Mutating a nanobody against an HTH arsR-type domain-containing protein

The target was an HTH arsR-type domain-containing protein: MLEALFGNSTIEKILFTLLVYGEGYALGIAKTFNAPVNRIQQQLRRLENGGIVASRLIGKVRIYSLNPRYPFLKELQAFLTKAYEFIPEKEKEAYYRKRTRPRRAGKPL

The starting nanobody, numbered sequentially along its chain, was: QVQLQESGGGLVQAGGSLRLSCAVSGISVSEAIMYWYRQAPGKQRELVAIIFFHGDEIYADSAKGRFTISRDNTKNTVYLQMDNLKPEDTAVYYCNAREMGKRYWGQGTQVTVSS

Predicted starting complex, target first:
């Protein structure tokens, strides 16, 4: 979807994961996409070096999120949110298990 | 809209156990990242445990081996089982949820561990 803009599909997957869930970690993202964890780690470090994501160590696990100090954070989130609308519903269900459309108030799942 | 309500705190002797509950409405606990934090008097709020949407659990060093985060999706509730409690665990414990970049906090529940 955004490979031409970002240079690879791994960056796209990371950024959508952090958009949808707010936080993520390399092994969890690798499990979701059935991807090599080393590849995920490399791209997370690239994004952190560029100031787009930030991390913290919790126990033995490094947790990443979109960087609140990134100058274009609001614009990035708005862009990713719009792009997310065009992800096929089957892909959303497979990788991003969170609903992106409001349910009617009061209706159970 | 989103509401988190903690319960289960209280006074317990060292070595004892408590189970905290966080009842959640407005979001599904199975589709969010759920957290337990705690704050002792005069100290900064600190993370205790995380449970991710697919069930993975992450613990701060202070909680590892003694505390267990879990959830019940049918009750839309998150738990913190705290075993072998120490006086250093005395704090207000907060439930927190993260959804689409927003954070939602409960009011907290007091845990007091006497020696």
């Amino acid at each position: 979807m955004l490979e031409a803009l970002f240079g690879n599909s791994t960056i796209e997957k990371i950024l959508f994961t952090l958009l949808v869930y707010g936080e993520g970690y390399a092994l969890g993202i690798a499990k979701t996409f059935n991807a090599p964890v080393n590849r995920i780690q490399q791209q997370l470090r690239r994004l952190e070096n560029g100031g787009i994501v930030a991390s913290r160590l919790i126990g033995k696990v490094r947790i990443y999120s979109l960087n609140p100090r990134y100058p274009f954070l609001k614009e990035l989130q708005a862009f990713l949110t719009k792009a997310y609308e065009f992800i096929p519903e089957k892909e959303k269900e497979a990788y991003y298990r969170k609903r992106t459309r409001p349910r009617r108030a009061g209706k159970p799942l | 809209q989103v509401q988190l309500q903690e319960s289960g705190g209280g006074l317990v002797q060292a070595g004892g156990s408590l189970r905290l509950s966080c009842a959640v409405s407005g979001i599904s606990v199975s589709e969010a990242i759920m957290y337990w934090y705690r704050q002792a008097p005069g100290k900064q709020r600190e993370l205790v445990a995380i449970i991710f949407f697919h069930g993975d659990e992450i613990y701060a060093d202070s909680a590892k081996g003694r505390f267990t985060i879990s959830r019940d999706n049918t009750k839309n509730t998150v738990y913190l089982q705290m075993d072998n409690l120490k006086p250093e665990d005395t704090a207000v414990y907060y439930c927190n949820a993260r959804e689409m970049g927003k954070r939602y906090w409960g009011q907290g529940t007091q845990v007091t561990v006497s020696s």

All structures and binding outcomes described here were predicted by computation, not measured.

The first mutant, Y35I/F52W, was expected to hurt binding. In CDR1, the nanobody's Tyr35 had hydrogen-bonded to Glu23 in a target loop, whereas isoleucine, lacking a hydroxyl, only grazed it. In CDR2, Phe52 had rested against the target's Tyr25 and Ile63. The larger tryptophan lay along Glu23, Gly24 and Tyr25 but left Ile63, and the nanobody shifted. Either change could have been responsible, and the starting design remained the running best.

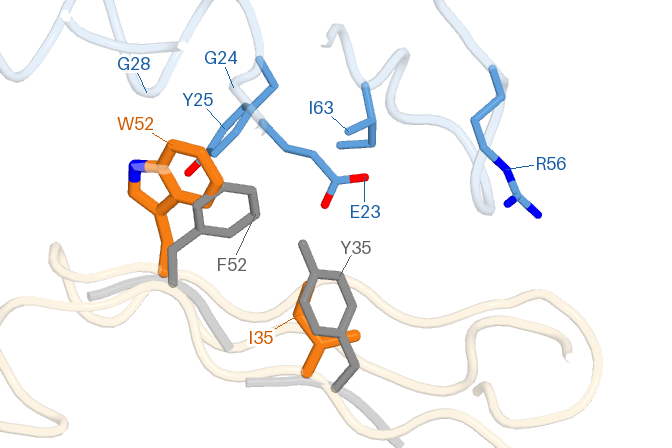
Y35I/F52W near target Glu23, Gly24, Tyr25 and Ile63, with old side chains gray, new ones orange and target residues blue. Throughout, dashed lines are the polar contacts of just the one model drawn; the description keeps to bonds found in a majority of the models.

Y35L/F52R, at the same positions, was predicted to be very harmful. No reliable binding arrangement emerged, so the new contacts could not be read. Leucine could not have supplied the hydrogen bond to target Glu23, and a charged arginine was plausibly a poor replacement for a ring lying against Tyr25 and Ile63.

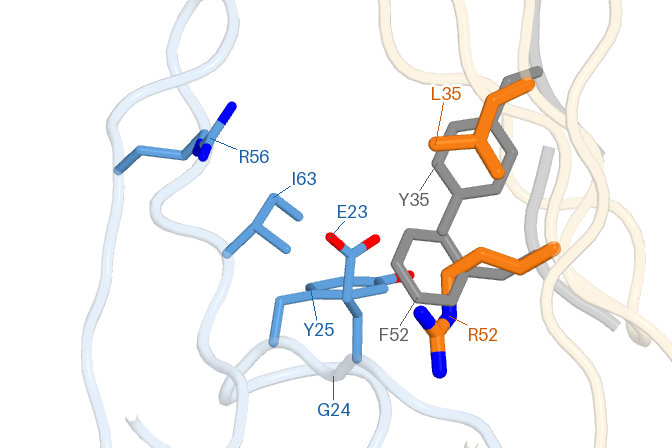
Y35L/F52R with target Glu23, Tyr25 and Ile63.

The CDR2 mutant F53H/D56F was expected to help, and it became the running best. His53 leaned against the target's Tyr21, as phenylalanine had. Asp56 had formed a hydrogen bond with target Tyr25 and a salt bridge with Lys31; Phe56 gave up both and lay against Tyr25 and Val61. The nanobody's Ile58 also moved from Tyr25 to Ile63. Nonpolar contact with the target's strands may have outweighed the lost polar bonds, although neither mutation was tried alone.

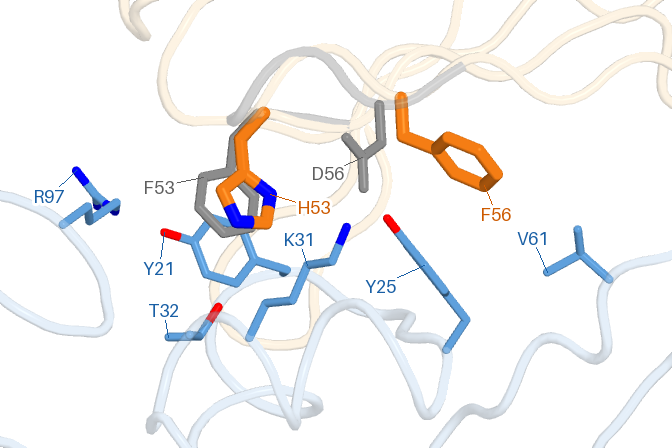
F53H/D56F with target Tyr21, Tyr25, Lys31 and Val61.

H54Y/Y59P was predicted to be harmful relative to this new running best. Tyr54 kept the histidine's contact with target Tyr25 and added Gly28. Position 59 stayed at the fringe of the interface, while Met100 in CDR3 lost contact with target Leu19. These changes did not clearly explain the result, though proline may have strained the nanobody's backbone.

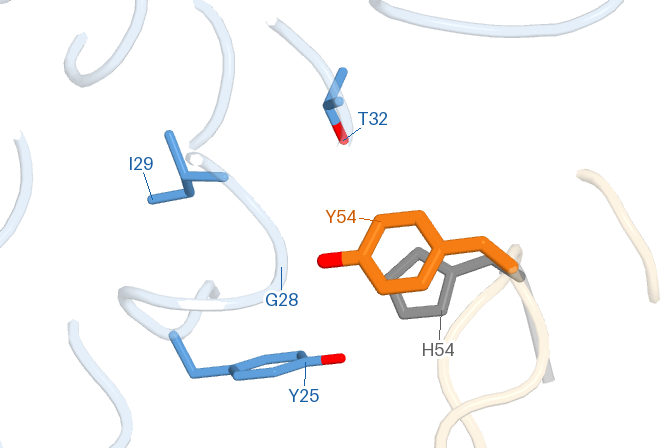
H54Y with target Tyr25 and Gly28.

Y59F/M100S was also expected to hurt. Phe59, like the tyrosine, hardly reached the target. Met100 had nestled against Leu19, Val20 and Tyr84 on the target's helices, and serine retained only the backbone hydrogen bond to Val20. Loss of that hydrophobic contact was the likelier cause, although the nanobody's Lys64 and Arg103 also came near the target's like-charged Lys60 and Arg56.

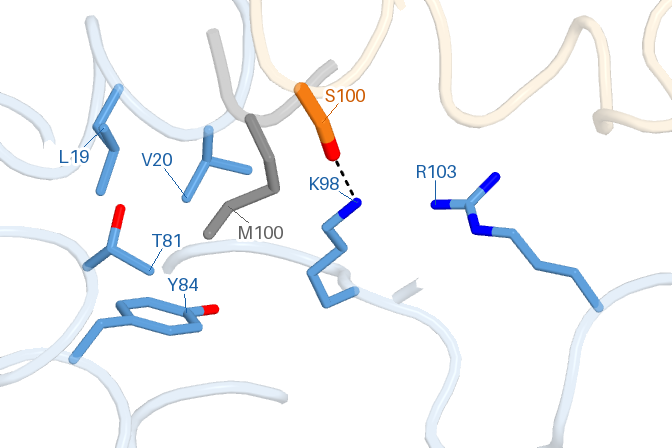
M100S with target Leu19, Val20 and Tyr84.

For Y35F/I50V, the predicted harm was large. Phe35 still touched the target's Glu23 but could not hydrogen-bond to it, and shortening the nanobody's Ile50 removed light contacts with target Glu23 and Ile58. Arg103 in CDR3 gained a salt bridge to Glu23 but approached target Arg56, and Met100 left Leu19. Every replacement of Tyr35 had removed the hydroxyl and fared worse, suggesting that this group mattered, though a second mutation was always present.

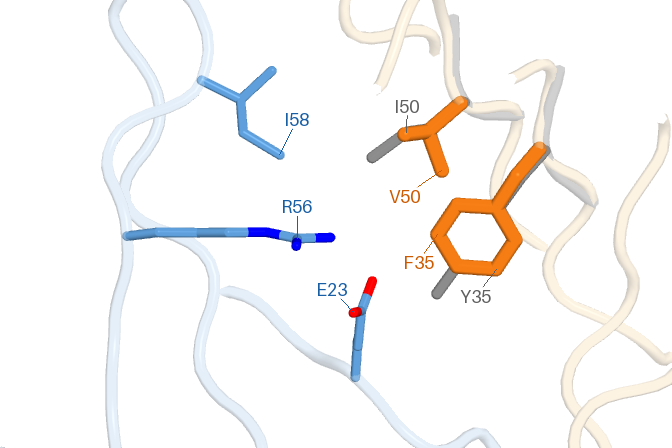
Y35F/I50V with target Glu23, Arg56 and Ile58.

F52L/G101R was expected to hurt badly, and the complex could not be modelled with confidence. Leucine removed the aromatic ring that had met the target's Tyr25 and Ile63. Arginine put a long, charged side chain where CDR3's Gly101 had made a backbone hydrogen bond to target Leu19. The two effects could not be separated.

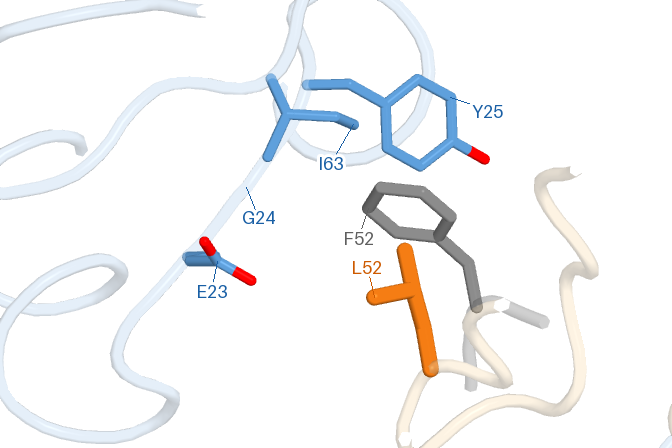
F52L with target Gly24, Tyr25 and Ile63.

H53Y/R98N was predicted to be harmless but no improvement, and it was not carried forward. Tyr53 stayed against the target's Tyr21 and added a hydrogen bond to Thr32. In CDR3, Asn98 kept the contact with target Gly22 but lost the arginine's salt bridge to Glu23, while Met100 reached target Thr81. Gains and losses may have cancelled, or the salt bridge may have counted for little.

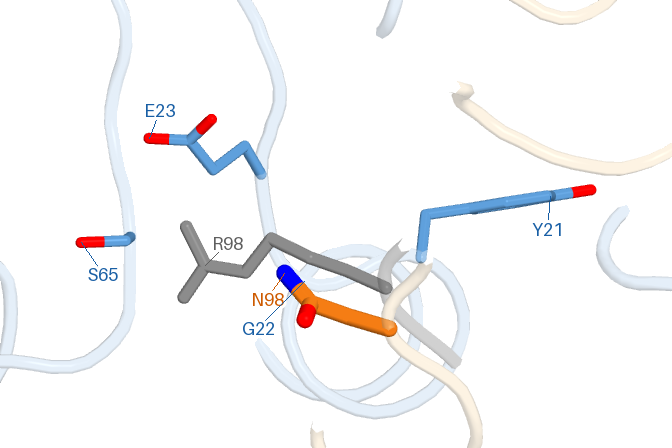
R98N with target Tyr21, Gly22 and Glu23.

The CDR3 mutant E99R/M100L was expected neither to help nor to hurt, leaving the running best unchanged. Glu99 had scarcely met the target, whereas the longer arginine hydrogen-bonded to the backbone of Tyr96. Leu100 preserved the backbone bond to target Val20 and the contacts with Val20 and Tyr84, but missed Leu19. A gain at one position could have masked a loss at the other.

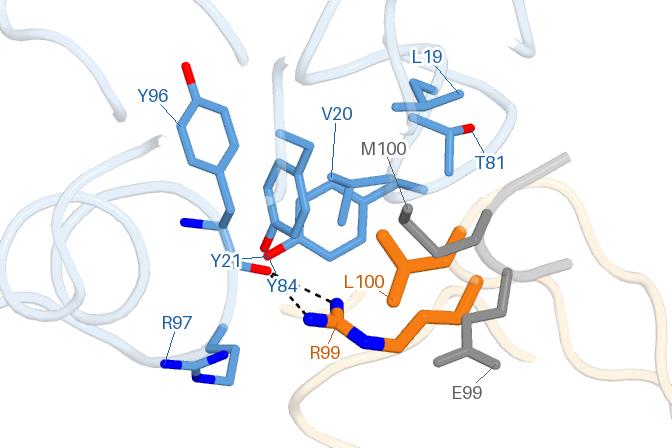
E99R/M100L with target Leu19, Val20, Tyr84 and Tyr96.

I33N/H54D was predicted to be very helpful, and it became the running best. Ile33 in CDR1 had simply rested against the target's Tyr21 and Glu23, but asparagine hydrogen-bonded to the backbone of both. Asp54 in CDR2 kept the contact with target Tyr25 and added a hydrogen bond to it, while Phe52 gained contact with Gly24. Small polar side chains seemed to suit the available bonding groups around this loop, though the credit belonged to the pair.

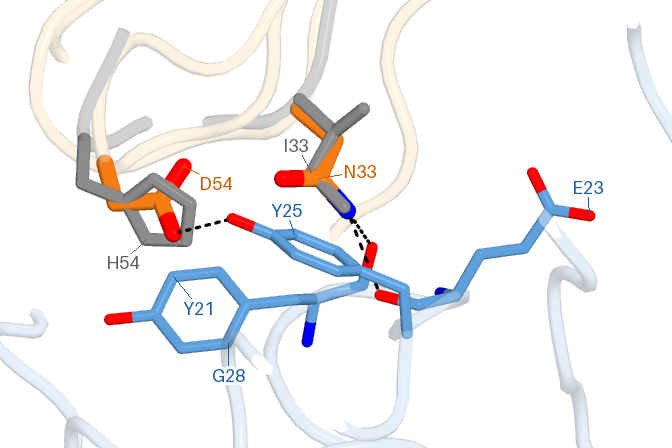
I33N/H54D with target Tyr21, Glu23 and Tyr25.

Against that design, F52Y/G101S was expected to hurt greatly. Tyr52 gained a hydrogen bond to the target's Glu23 but lost the phenylalanine's contact with Ile63, and Asp54 no longer lay against target Tyr25. Ser101 only brushed Leu19 and Gln77, without the glycine's backbone bond to Leu19. The added hydrogen bond evidently did not compensate for the other changes.

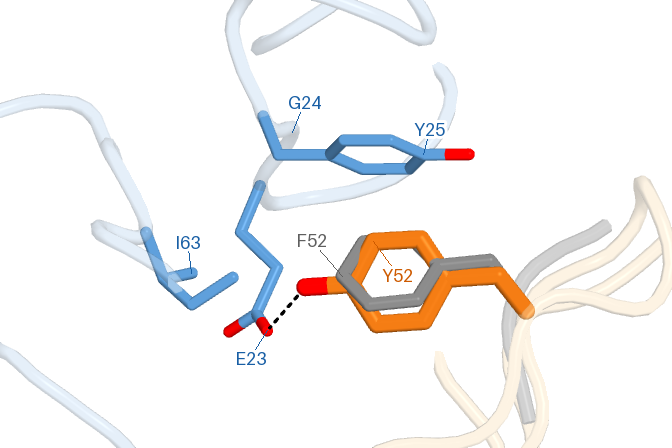
F52Y with target Glu23, Gly24, Tyr25 and Ile63.

E99R/G101L was predicted to be helpful and was adopted as the running best. Arg99 again reached the backbone of target Tyr96, despite lying near the positive Arg97. Leu101 traded the glycine's backbone bond for side-chain contact with Leu19 and Gln77 on the target's helices. Met100 also lost a backbone bond to Leu19, and the nanobody's Arg98 moved away from target Arg56. Since E99R had brought no net gain alongside M100L, the leucine's added nonpolar surface was a plausible contributor, though an unproven one.

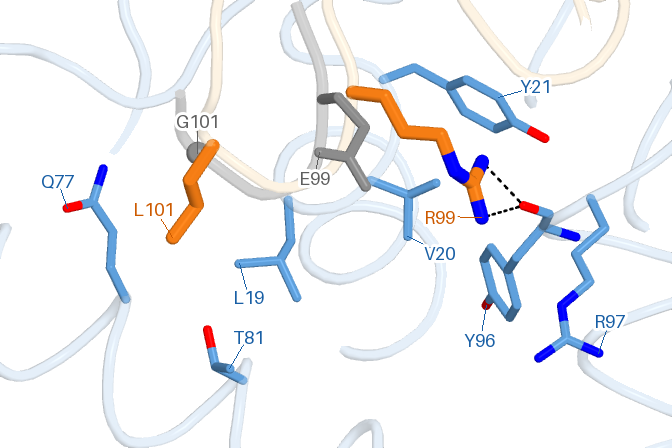
E99R/G101L with target Leu19, Gln77, Tyr96 and Arg97.

R98Y/R99I was expected to make little difference and was not kept. Tyr98 exchanged the salt bridge with target Glu23 for a hydrogen bond to the Leu19 backbone and contact along Val20, Tyr21 and Gly22. Ile99 lost the bond to Tyr96, escaped the like charge of Arg97 and only skimmed Val20. Neither of the nanobody's two arginines appeared indispensable when other contacts were available.

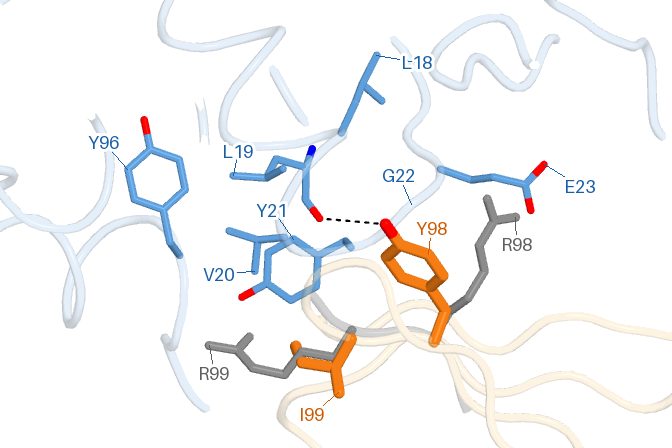
R98Y/R99I with target Leu19, Val20, Tyr21, Gly22, Glu23 and Tyr96.

The mutant F52Y/L101K was predicted to be strongly harmful. Tyr52 again hydrogen-bonded to target Glu23, this time keeping Ile63 but losing Gly24. Lys101 touched the same Leu19 and Gln77 as leucine had. The contacts alone did not account for so large a decline. Burying a hydroxyl at position 52, or placing a charge beside target Leu19, may have been costly. Both mutants containing F52Y had now fared very poorly, with different partners at position 101.

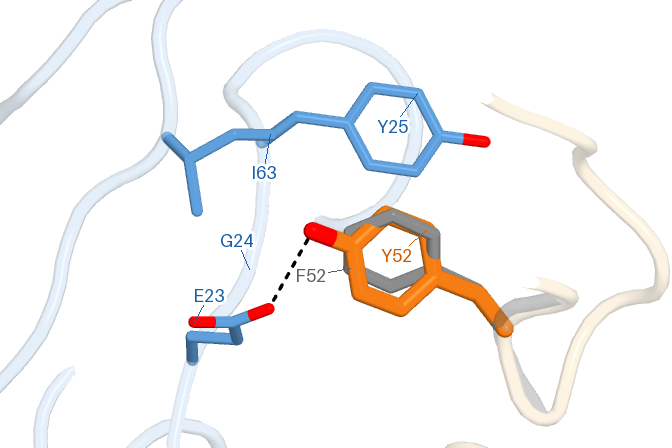
F52Y with target Glu23, Gly24, Tyr25 and Ile63.

M100L/L101Y was expected to hurt. Leu100 kept the methionine's contacts with target Val20 and Tyr84, Tyr101 kept those with Leu19 and Gln77, and both gained backbone hydrogen bonds to Leu19. The contacts therefore offered no explanation, although the branched leucine or bulky tyrosine may have fitted the helices less comfortably. The running best stood.

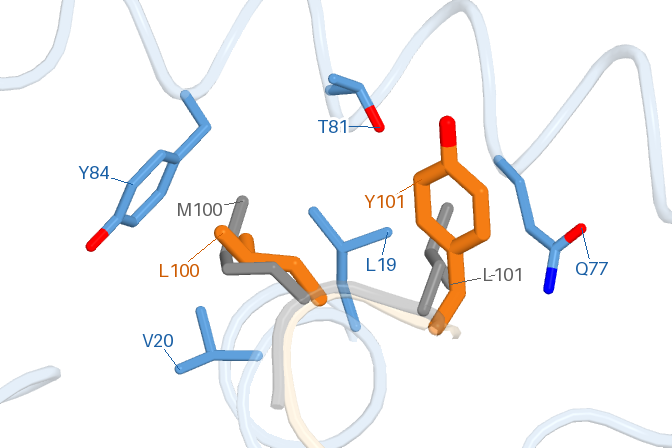
M100L/L101Y with target Leu19, Val20, Gln77 and Tyr84.

In CDR1, E31T/N33T was predicted to be harmless, with no gain to carry forward. Thr31 touched the target's Arg97, as glutamate had. Thr33 retained the hydrogen bond to the Tyr21 backbone but not the one to Glu23. This suggested that position 31 did not need its charge and that another small hydrogen-bonding residue could serve at position 33.

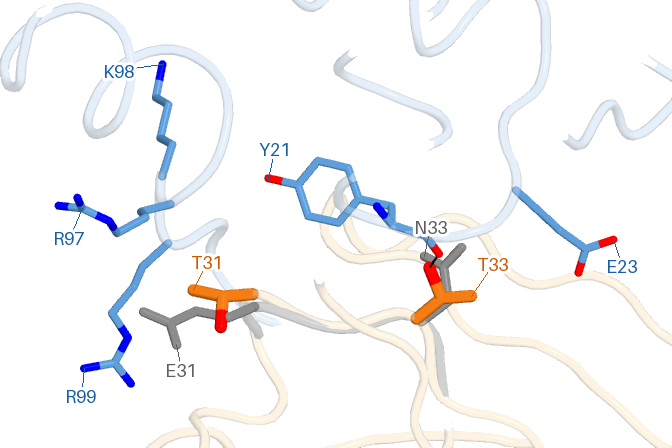
E31T/N33T with target Tyr21, Glu23 and Arg97.

The best design overall carried I33N/F53H/H54D/D56F/E99R/G101L. Its interface was modelled with confidence, and it was predicted to bind far better than the starting nanobody.

Its sequence was: QVQLQESGGGLVQAGGSLRLSCAVSGISVSEANMYWYRQAPGKQRELVAIIFHDGFEIYADSAKGRFTISRDNTKNTVYLQMDNLKPEDTAVYYCNARRMLKRYWGQGTQVTVSS

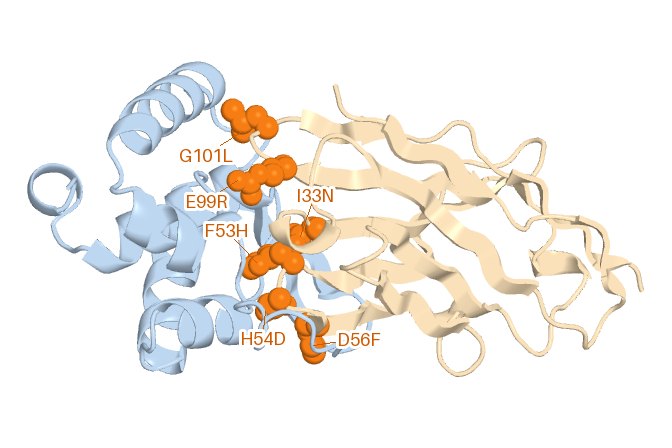
The whole final complex, with the target pale blue, the nanobody pale orange and side chains that differ from the start as orange spheres.

The predictions favored a binder that met the target's Tyr21 to Tyr25 stretch with well-placed hydrogen bonds and covered the surfaces on either side with nonpolar groups. The polar contacts came from the nanobody's Tyr35 to Glu23, a small polar residue at position 33 to the target backbone, and Asp54 to Tyr25. On the strand side, Phe52, Phe56 and Ile58 of the nanobody, with framework Leu47, covered the target's Tyr25, Ile58, Val61 and Ile63. On the helical side, Met100 and Leu101 supplied flexible or medium-sized hydrophobic side chains for Leu19, Val20, Gln77 and Tyr84. Binder positions 31, 53, 98 and 99 appeared more tolerant.

The predictions disfavored removing the hydroxyl of the binder's Tyr35, replacing Phe52 even with tyrosine, shrinking Met100 to serine, and placing charged residues, serine or tyrosine at position 101. Because the mutations came in pairs, these preferences remained inferences. Extra hydrogen bonds alone did not ensure better predicted binding, and designs that kept Phe52 and Tyr35 while improving the fit around them fared best.